Researcher: The target is a sigma factor from an unclassified Paenibacillus, possibly a single domain: MNEMDIKPWLIRMSQGDEEAFRAVYDLTRDQAYGLIYYLAPNKQEVPDIMSEVYIELIKSLDNYEQGQKFSSWFNGLIIRQVRNWKRKSWLAKESYAGKGEGSIFRTASFGVGRSSIPPE

The starting binder is a nanobody: EVQLVESGGGLVQAGGSLRLSCAASGSISFFILPRWYRQAPGKQRELVASIFFDDTTSYVDSVKGRFTISRDNAENTLYLQMNSLKPEDTAVYYCWDYGFGLRGKDYWGQGTQVTVSS

Modelled complex:
């Protein structure tokens, strides 16, 4: 990513400029895709995680300080979104797993969930 | 002010097809990160389909191979082609876009009812 090319677009994007968002997307999509693909547990989820990353970018851009390298700040955002995605996917799978595994006690399921699937 | 207006819902027999449309109005196109959601009675709203800036698409597992999201930039319109409809697809379908602008940046349509009879 060329830091000099993106900064004028980031300013316009923070002001609600749709054309600026399109420019920022074009300048950042390869970085986002590459890091998400590397980190994602299921490669079929990469497009969904990409969407979540750009929603969060729009929400969080006001927190970006112009003296900071955008590529580094954006990597941090991406990593957090992948982590959040993994947590949500795990919770959704757990809530739909209706067969015999769960314990109603947090420590028994959680603690026994941590010990009800004996890893040793 | 941007408004999203859905159309194309209705009553259809199982196995049938419907095409939903969502027209964006206002000053400028806002289909930046468009999605279709649906909400069945008594259930939470769920994501059905999304299409990204590069035309990459994603679908919930229950509709893969049956539903197709698309957009027409010239008409400023988002579509959901729904084939092989099942009673379980009965819901109010909403288009959604997360655009730029003022507080409350997401935009929702009013919804269109889809009812699939067996």
């Amino acid at each position: 990513m060329n830091e000099m090319d993106i900064k004028p677009w980031l300013i316009r994007m923070s002001q609600g400029d749709e054309e600026a968002f399109r420019a920022v997307y074009d300048l950042t999509r390869d970085q986002a895709y590459g890091l998400i693909y590397y980190l994602a547990p299921n490669k079929q989820e990469v497009p969904d995680i990409m969407s979540e990353v750009y929603i969060e970018l729009i929400k969080s851009l006001d927190n970006y300080e112009q003296g900071q390298k955008f590529s580094s700040w954006f990597n941090g955002l991406i990593i957090r979104q992948v982590r959040n995605w993994k947590r949500k996917s795990w919770l959704a799978k757990e809530s739909y797993a209706g067969k015999g595994e769960g314990s109603i006690f947090r420590t028994a399921s959680f603690g026994v969930g941590r010990s009800s699937i004996p890893p040793e | 002010e941007v408004q999203l207006v859905e159309s194309g819902g209705g009553l259809v027999q199982a196995g049938g097809s419907l095409r939903l449309s969502c027209a964006a109005s206002g000053s400028i196109s806002f289909f930046i990160l468009p999605r279709w959601y649906r909400q069945a009675p008594g259930k939470q709203r769920e994501l059905v389909a999304s299409i990204f800036f590069d035309d990459t698409t994603s679908y919930v597992d229950s509709v893969k191979g049956r539903f197709t999201i698309s957009r027409d930039n010239a008409e400023n319109t988002l579509y959901l082609q729904m084939n092989s409809l099942k009673p379980e697809d009965t819901a109010v379908y909403y288009c959604w876009d997360y655009g730029f602008g003022l507080r409350g940046k997401d935009y929702w349509g009013q919804g269109t009812q889809v009812t699939v009879s067996s």

Where does it sit?

Modeller: On a helical surface, where the target's Phe21, Tyr25, Met50, Tyr54, Ile55 and Ile58 lie among charged residues such as Glu18, Arg29, Asp48 and Glu52. Numbering is sequential along each chain and follows no antibody scheme. All the structures and binding outcomes here are computed, not measured.

Researcher: Binder Ser29, in CDR1, only grazes target Glu18. What does Ser29Ala do?

Modeller: Predicted affinity holds about level, so the starting design remains the incumbent, our best so far. The variant has no reliable pose, but the hydroxyl seems to contribute little in this design.

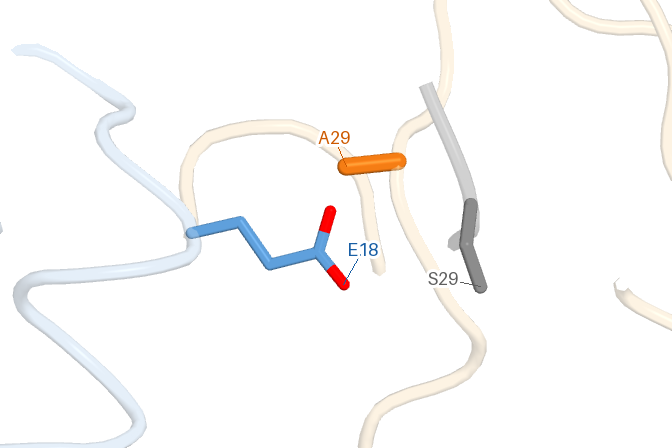
Ser29Ala overlaid on the earlier pose near target Glu18, with the old side chain gray, the new one orange and the target blue. In every panel, a dashed line is a polar contact in that particular model; a bond that most other predictions lack is treated as absent in the text.

Researcher: And Arg35His? This CDR1 arginine hydrogen-bonds to target Ser51 and forms a salt bridge with Glu52.

Modeller: Predicted affinity falls. The new contacts are uncertain, but histidine, shorter and mostly neutral, probably cannot replace that salt bridge.

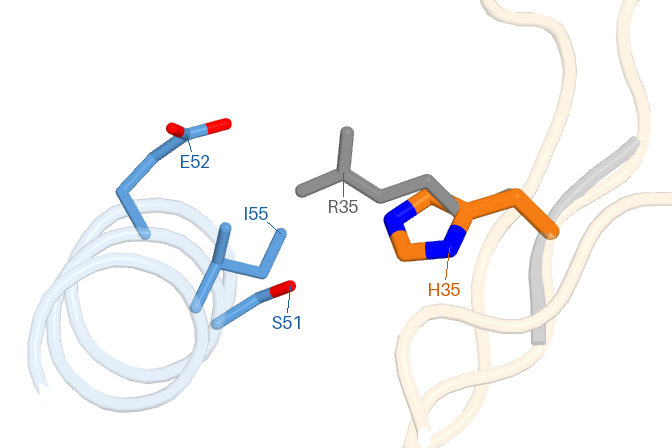
Arg35His overlaid on the earlier pose, with target Ser51, Glu52 and Ile55.

Researcher: In CDR2, Phe52 rests against target Tyr25, Met50, Ser51 and Tyr54. What about Phe52Leu?

Modeller: The modelled interface improves greatly, and this variant becomes the incumbent. Leucine keeps target Met50 and Ser51, adds Pro47 and leaves both tyrosines. The binder shifts, and its Ile32 loses target Glu18. A smaller hydrophobic side chain may let the loop settle more comfortably.

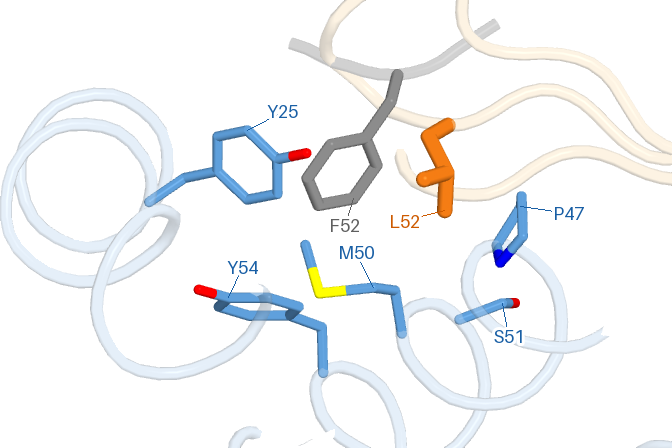
Phe52Leu among target Tyr25, Pro47, Met50, Ser51 and Tyr54.

Researcher: With Leu52 carried forward, how does Phe30Tyr fare? That CDR1 ring touches target Glu18.

Modeller: Predicted affinity is essentially unchanged, and Phe30 stays. The pose moves, but tyrosine still meets Glu18, apparently gaining nothing from its hydroxyl.

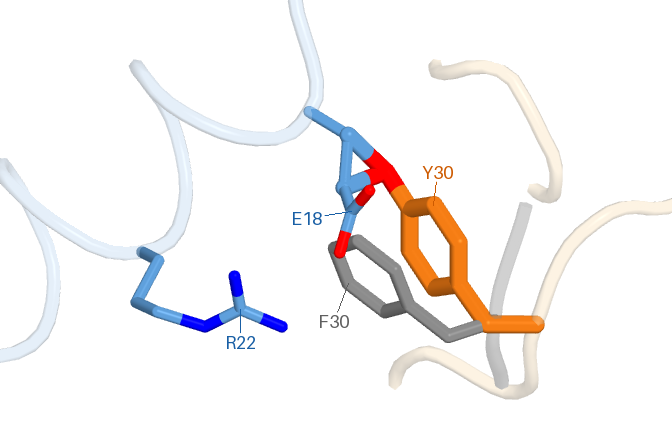
Phe30Tyr beside target Glu18 and Arg22.

Researcher: Leu33, also in CDR1, contacts target Tyr54 and Ile55. What happens with Leu33Tyr?

Modeller: The modelled interface deteriorates badly. Tyrosine meets target Phe21, Ser51 and Tyr54 but loses Ile55. The bulkier ring may force the accompanying shift in pose, and a new hydrogen bond from binder Ser50 to target Asp48 does not compensate.

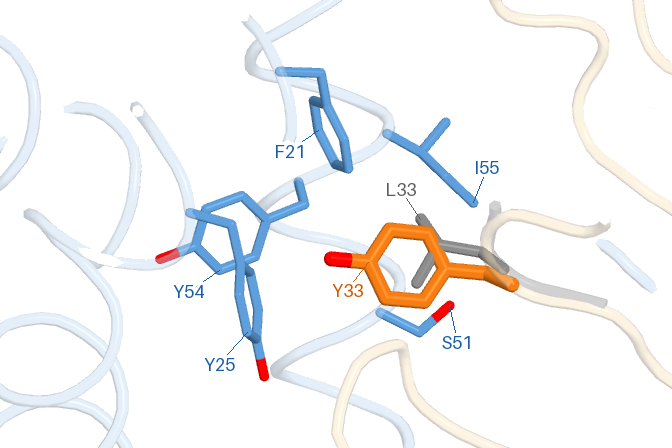
Leu33Tyr among target Phe21, Ser51, Tyr54 and Ile55.

Researcher: What about Phe100Asp in CDR3? The ring lies against target Met13, Gly16, Asp17, Glu18, Phe21 and Ile58.

Modeller: Predicted affinity falls. Aspartate ends up near target Glu18, probably trading nonpolar packing for charge repulsion, although binder Ile32 regains contact with that glutamate.

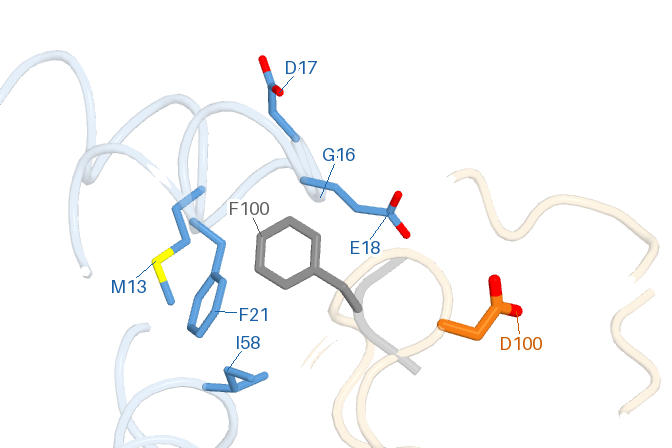
Phe100Asp with target Met13, Asp17, Glu18, Phe21 and Ile58.

Researcher: Ser58 in CDR2 hydrogen-bonds to target Asp48. What does Ser58Arg give?

Modeller: A steep fall in predicted affinity. Arginine forms a salt bridge with target Asp48 and a hydrogen bond to the Gln44 backbone. However, the pose shifts, and binder Phe30, Leu33 and Leu52 lose target Glu18, Tyr54 and Met50, respectively. Accommodating the long side chain seems to cost packing elsewhere.

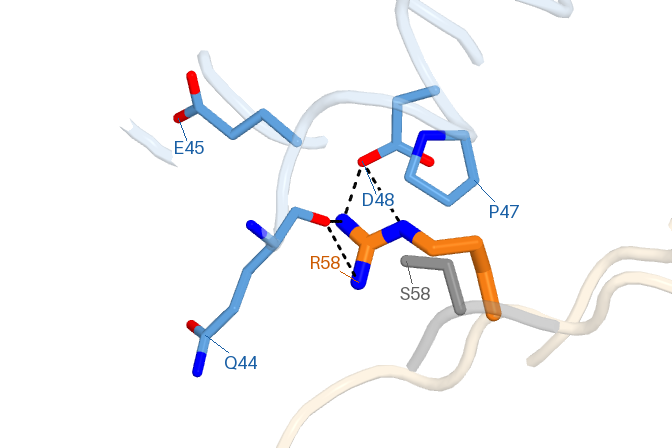
Ser58Arg near target Gln44, Pro47 and Asp48.

Researcher: And Ser58His, replacing the same partner of target Asp48?

Modeller: The modelled interface deteriorates severely. Histidine hydrogen-bonds to target Asp48 and the Gln44 backbone and touches Pro47, while binder Lys64 gains a bond to Gln44. The binder again moves, suggesting that bulk outweighs the added bonds.

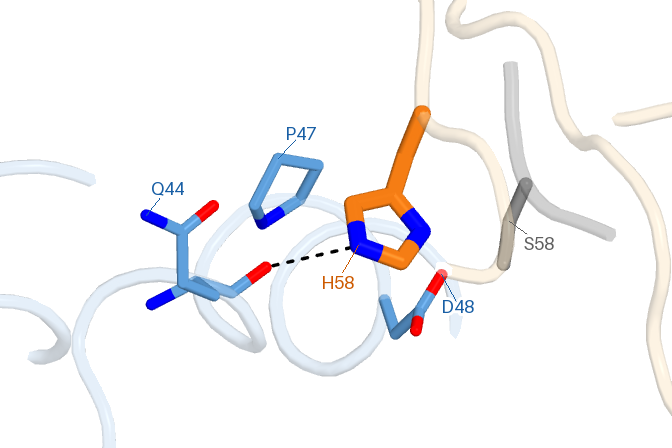
Ser58His near target Gln44, Pro47 and Asp48.

Researcher: Tyr98 in CDR3 lies against target Ile55, Ile58 and Lys59. How does Tyr98Trp do?

Modeller: Predicted affinity falls sharply. The variant cannot be placed with confidence, so a poor fit for the larger ring is only a guess.

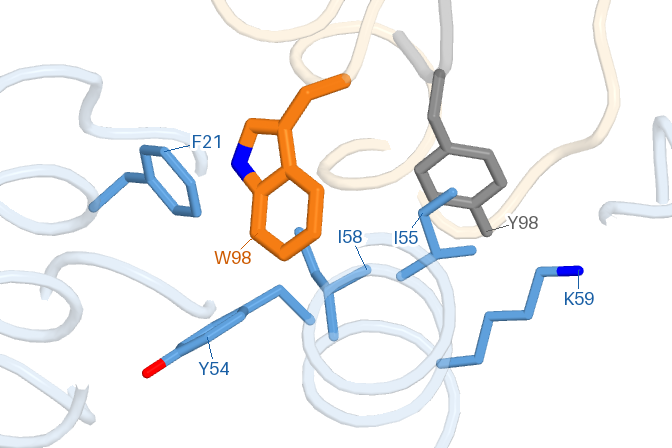
Tyr98Trp with target Ile55, Ile58 and Lys59.

Researcher: Back at the serine bonded to target Asp48, what about Ser58Asn?

Modeller: The modelled interface deteriorates. Asparagine bonds to target Asp48 and the Gln44 backbone and touches Pro47, but binder Ser29 loses a hydrogen bond that it makes to target Glu18 in the incumbent. All three replacements exceed serine in size, so space here is probably limited.

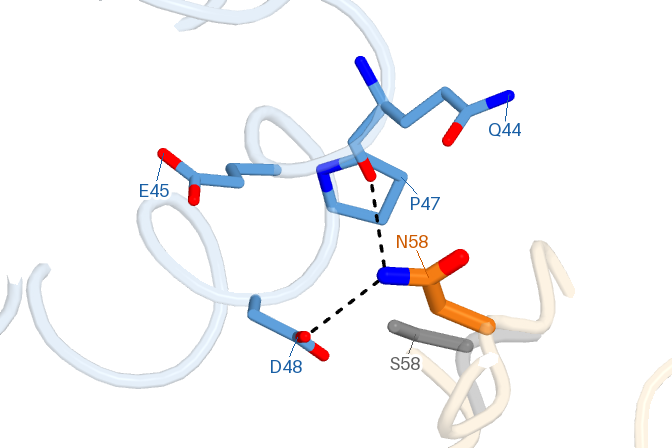
Ser58Asn near target Gln44, Pro47 and Asp48.

Researcher: Asp54 in CDR2 touches target Tyr25 and hydrogen-bonds to it. What follows from Asp54Thr?

Modeller: A large fall in predicted affinity, with no dependable pose. Threonine may be unable to reproduce the carboxylate's charge and bonding geometry.

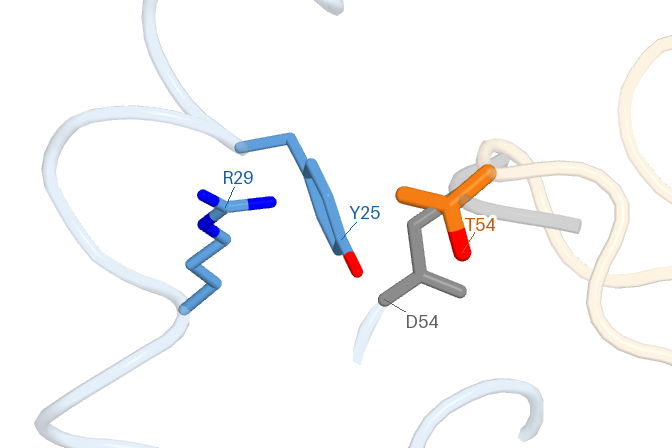
Asp54Thr beside target Tyr25 and Arg29.

Researcher: And Ile32Trp, where the CDR1 isoleucine contacts target Phe21?

Modeller: Predicted affinity falls. Tryptophan keeps target Phe21 and adds Glu18, but the pose changes, perhaps to make room for the ring.

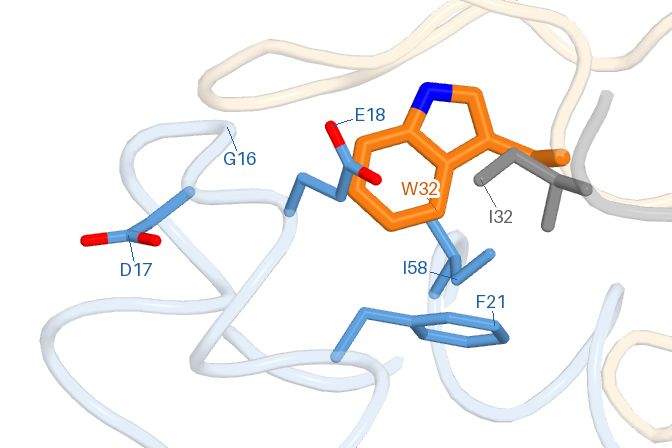
Ile32Trp with target Glu18, Phe21 and Ile58.

Researcher: What does Phe30Met do, replacing the CDR1 ring against target Glu18?

Modeller: Predicted affinity rises, and Met30 joins Leu52 in the incumbent. Methionine still touches Glu18, and its backbone now hydrogen-bonds to it. Binder Tyr37 and Leu102 also reach target Val112 and Asp17, respectively. A flexible side chain may allow the backbone a better approach than either aromatic ring.

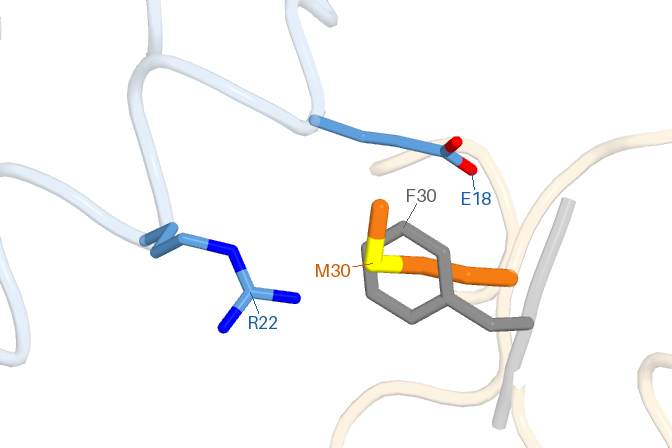
Phe30Met beside target Glu18 and Arg22.

Researcher: Binder Tyr98 still meets target Ile55, Ile58 and Lys59. How does Tyr98Trp fare on this incumbent?

Modeller: The modelled interface deteriorates greatly. Tryptophan keeps those partners, but the binder shifts. Its Phe100 gains packing, while its Met30 and Gly101 lose backbone bonds to target Glu18 and its Tyr37 leaves target Val112. The larger ring probably disturbs how the whole binder sits.

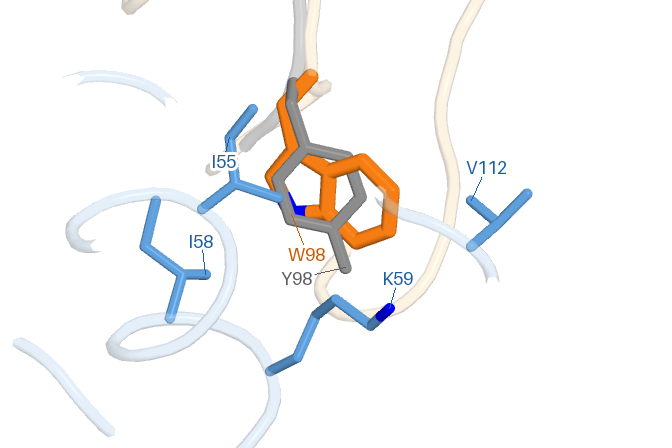
Tyr98Trp with target Ile55, Ile58, Lys59 and Val112.

Researcher: Gly99 in CDR3 just brushes target Ile58. What about Gly99Asp?

Modeller: Predicted affinity falls steeply. Aspartate finds no stable partner, and the pose moves. Binder Phe100 gains contacts, but binder Met30 and Gly101 again lose their bonds to target Glu18. The loop may need glycine's small size or flexibility.

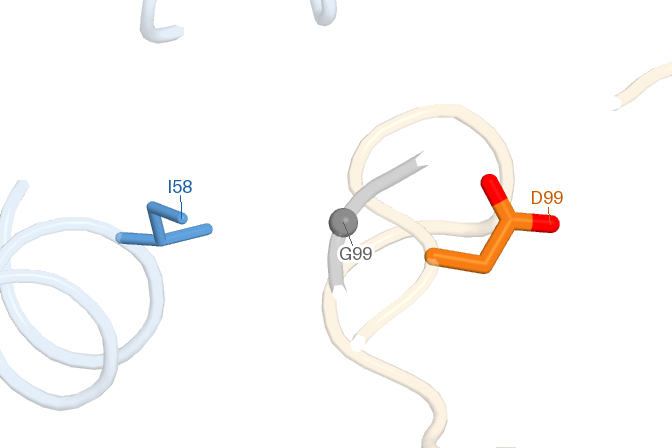
Gly99Asp near target Ile58.

Researcher: Phe53 in CDR2 lies against target Phe21, Arg22 and Tyr25. What does Phe53Gln do?

Modeller: The modelled interface improves, so Gln53 enters the incumbent. Glutamine keeps target Phe21 and Tyr25 and leaves Arg22. As the pose adjusts, binder Ile32 gains target Glu18 and binder Leu33 gains target Phe21, though binder Tyr37 loses target Val112. A slimmer, polar side chain may help CDR1 settle in.

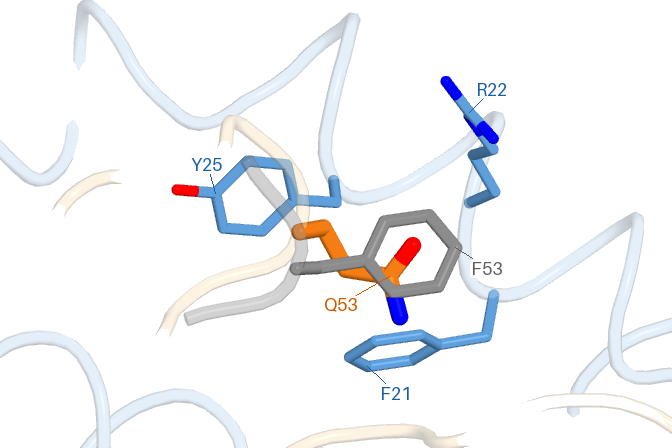
Phe53Gln with target Phe21, Arg22 and Tyr25.

Researcher: Binder Phe100 now only skims target Glu18. What happens with Phe100Leu?

Modeller: Predicted affinity stays about the same, and Phe100 is retained. Leucine touches target Gly16, Glu18, Phe21 and Ile58 in a shifted pose. The contacts do not explain why this brings no gain.

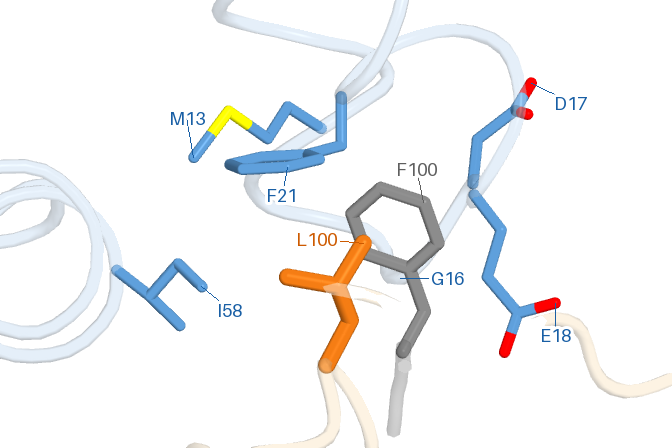
Phe100Leu among target Gly16, Glu18, Phe21 and Ile58.

Researcher: And Leu52Glu, where the leucine rests on target Met50 and Ser51?

Modeller: The modelled interface deteriorates drastically. No trustworthy pose emerges, but burying a charge against methionine would probably be costly.

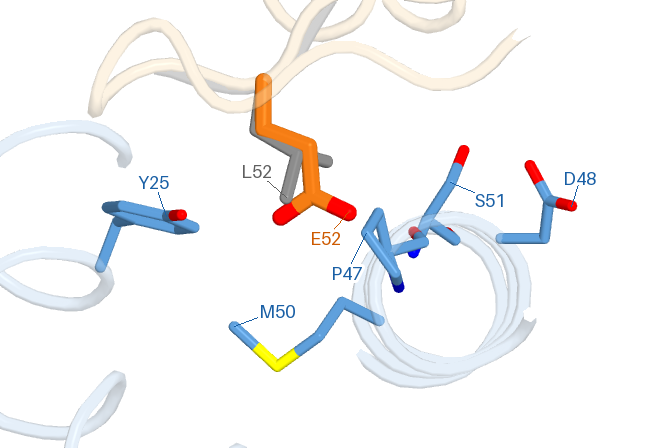
Leu52Glu overlaid on the earlier pose, with target Asp48, Met50 and Ser51.

Researcher: Binder Asp54 now has a salt bridge to target Arg29 as well as its Tyr25 contacts. What does Asp54Ser give?

Modeller: Predicted affinity falls a long way, and the pose is uncertain. As with threonine, a hydroxyl seems a poor substitute for the carboxylate.

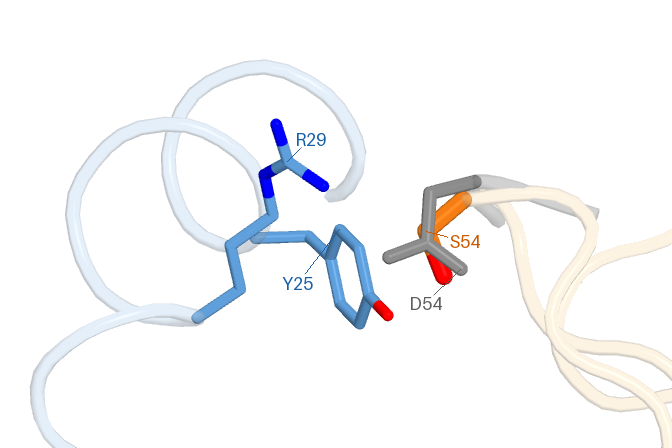
Asp54Ser overlaid on the earlier pose, with target Tyr25 and Arg29.

Researcher: Which design is best overall?

Modeller: The one carrying the mutations Phe30Met, Phe52Leu and Phe53Gln: EVQLVESGGGLVQAGGSLRLSCAASGSISMFILPRWYRQAPGKQRELVASILQDDTTSYVDSVKGRFTISRDNAENTLYLQMNSLKPEDTAVYYCWDYGFGLRGKDYWGQGTQVTVSS

Its predicted affinity is far above that of the start, and its interface is modelled with confidence.

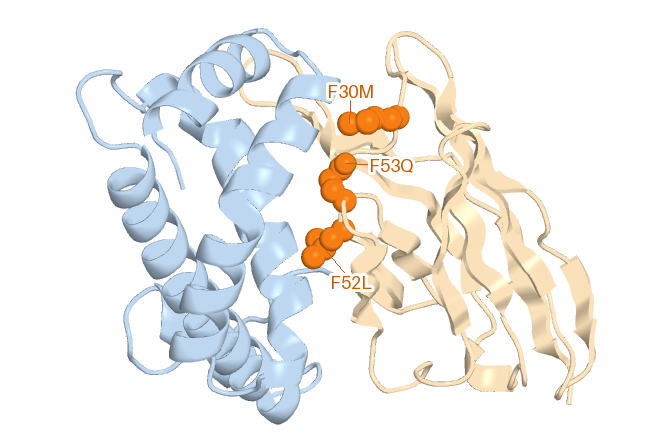
The final complex, with the target pale blue, the binder pale orange and Phe30Met, Phe52Leu and Phe53Gln as orange spheres.

Researcher: So what does this target want from a binder?

Modeller: The predictions favor moderately sized side chains against its hydrophobic surface: binder Leu52 on target Met50, binder Gln53 on target Phe21 and Tyr25, and binder Ile32 and Leu33 around target Phe21. Binder Tyr98 covers target Ile55, Ile58 and Lys59, while flexible binder Met30 suits target Glu18.

They also favor keeping the polar pairs: binder Arg35 with target Ser51 and Glu52, binder Asp54 with target Tyr25 and Arg29, and small binder Ser58 with target Asp48. They disfavor extra bulk at binder positions 32, 33, 58 and 98, and negative charge at 52, 99 and 100. In these models, a new local contact often counts for less than the fit of the binder as a whole.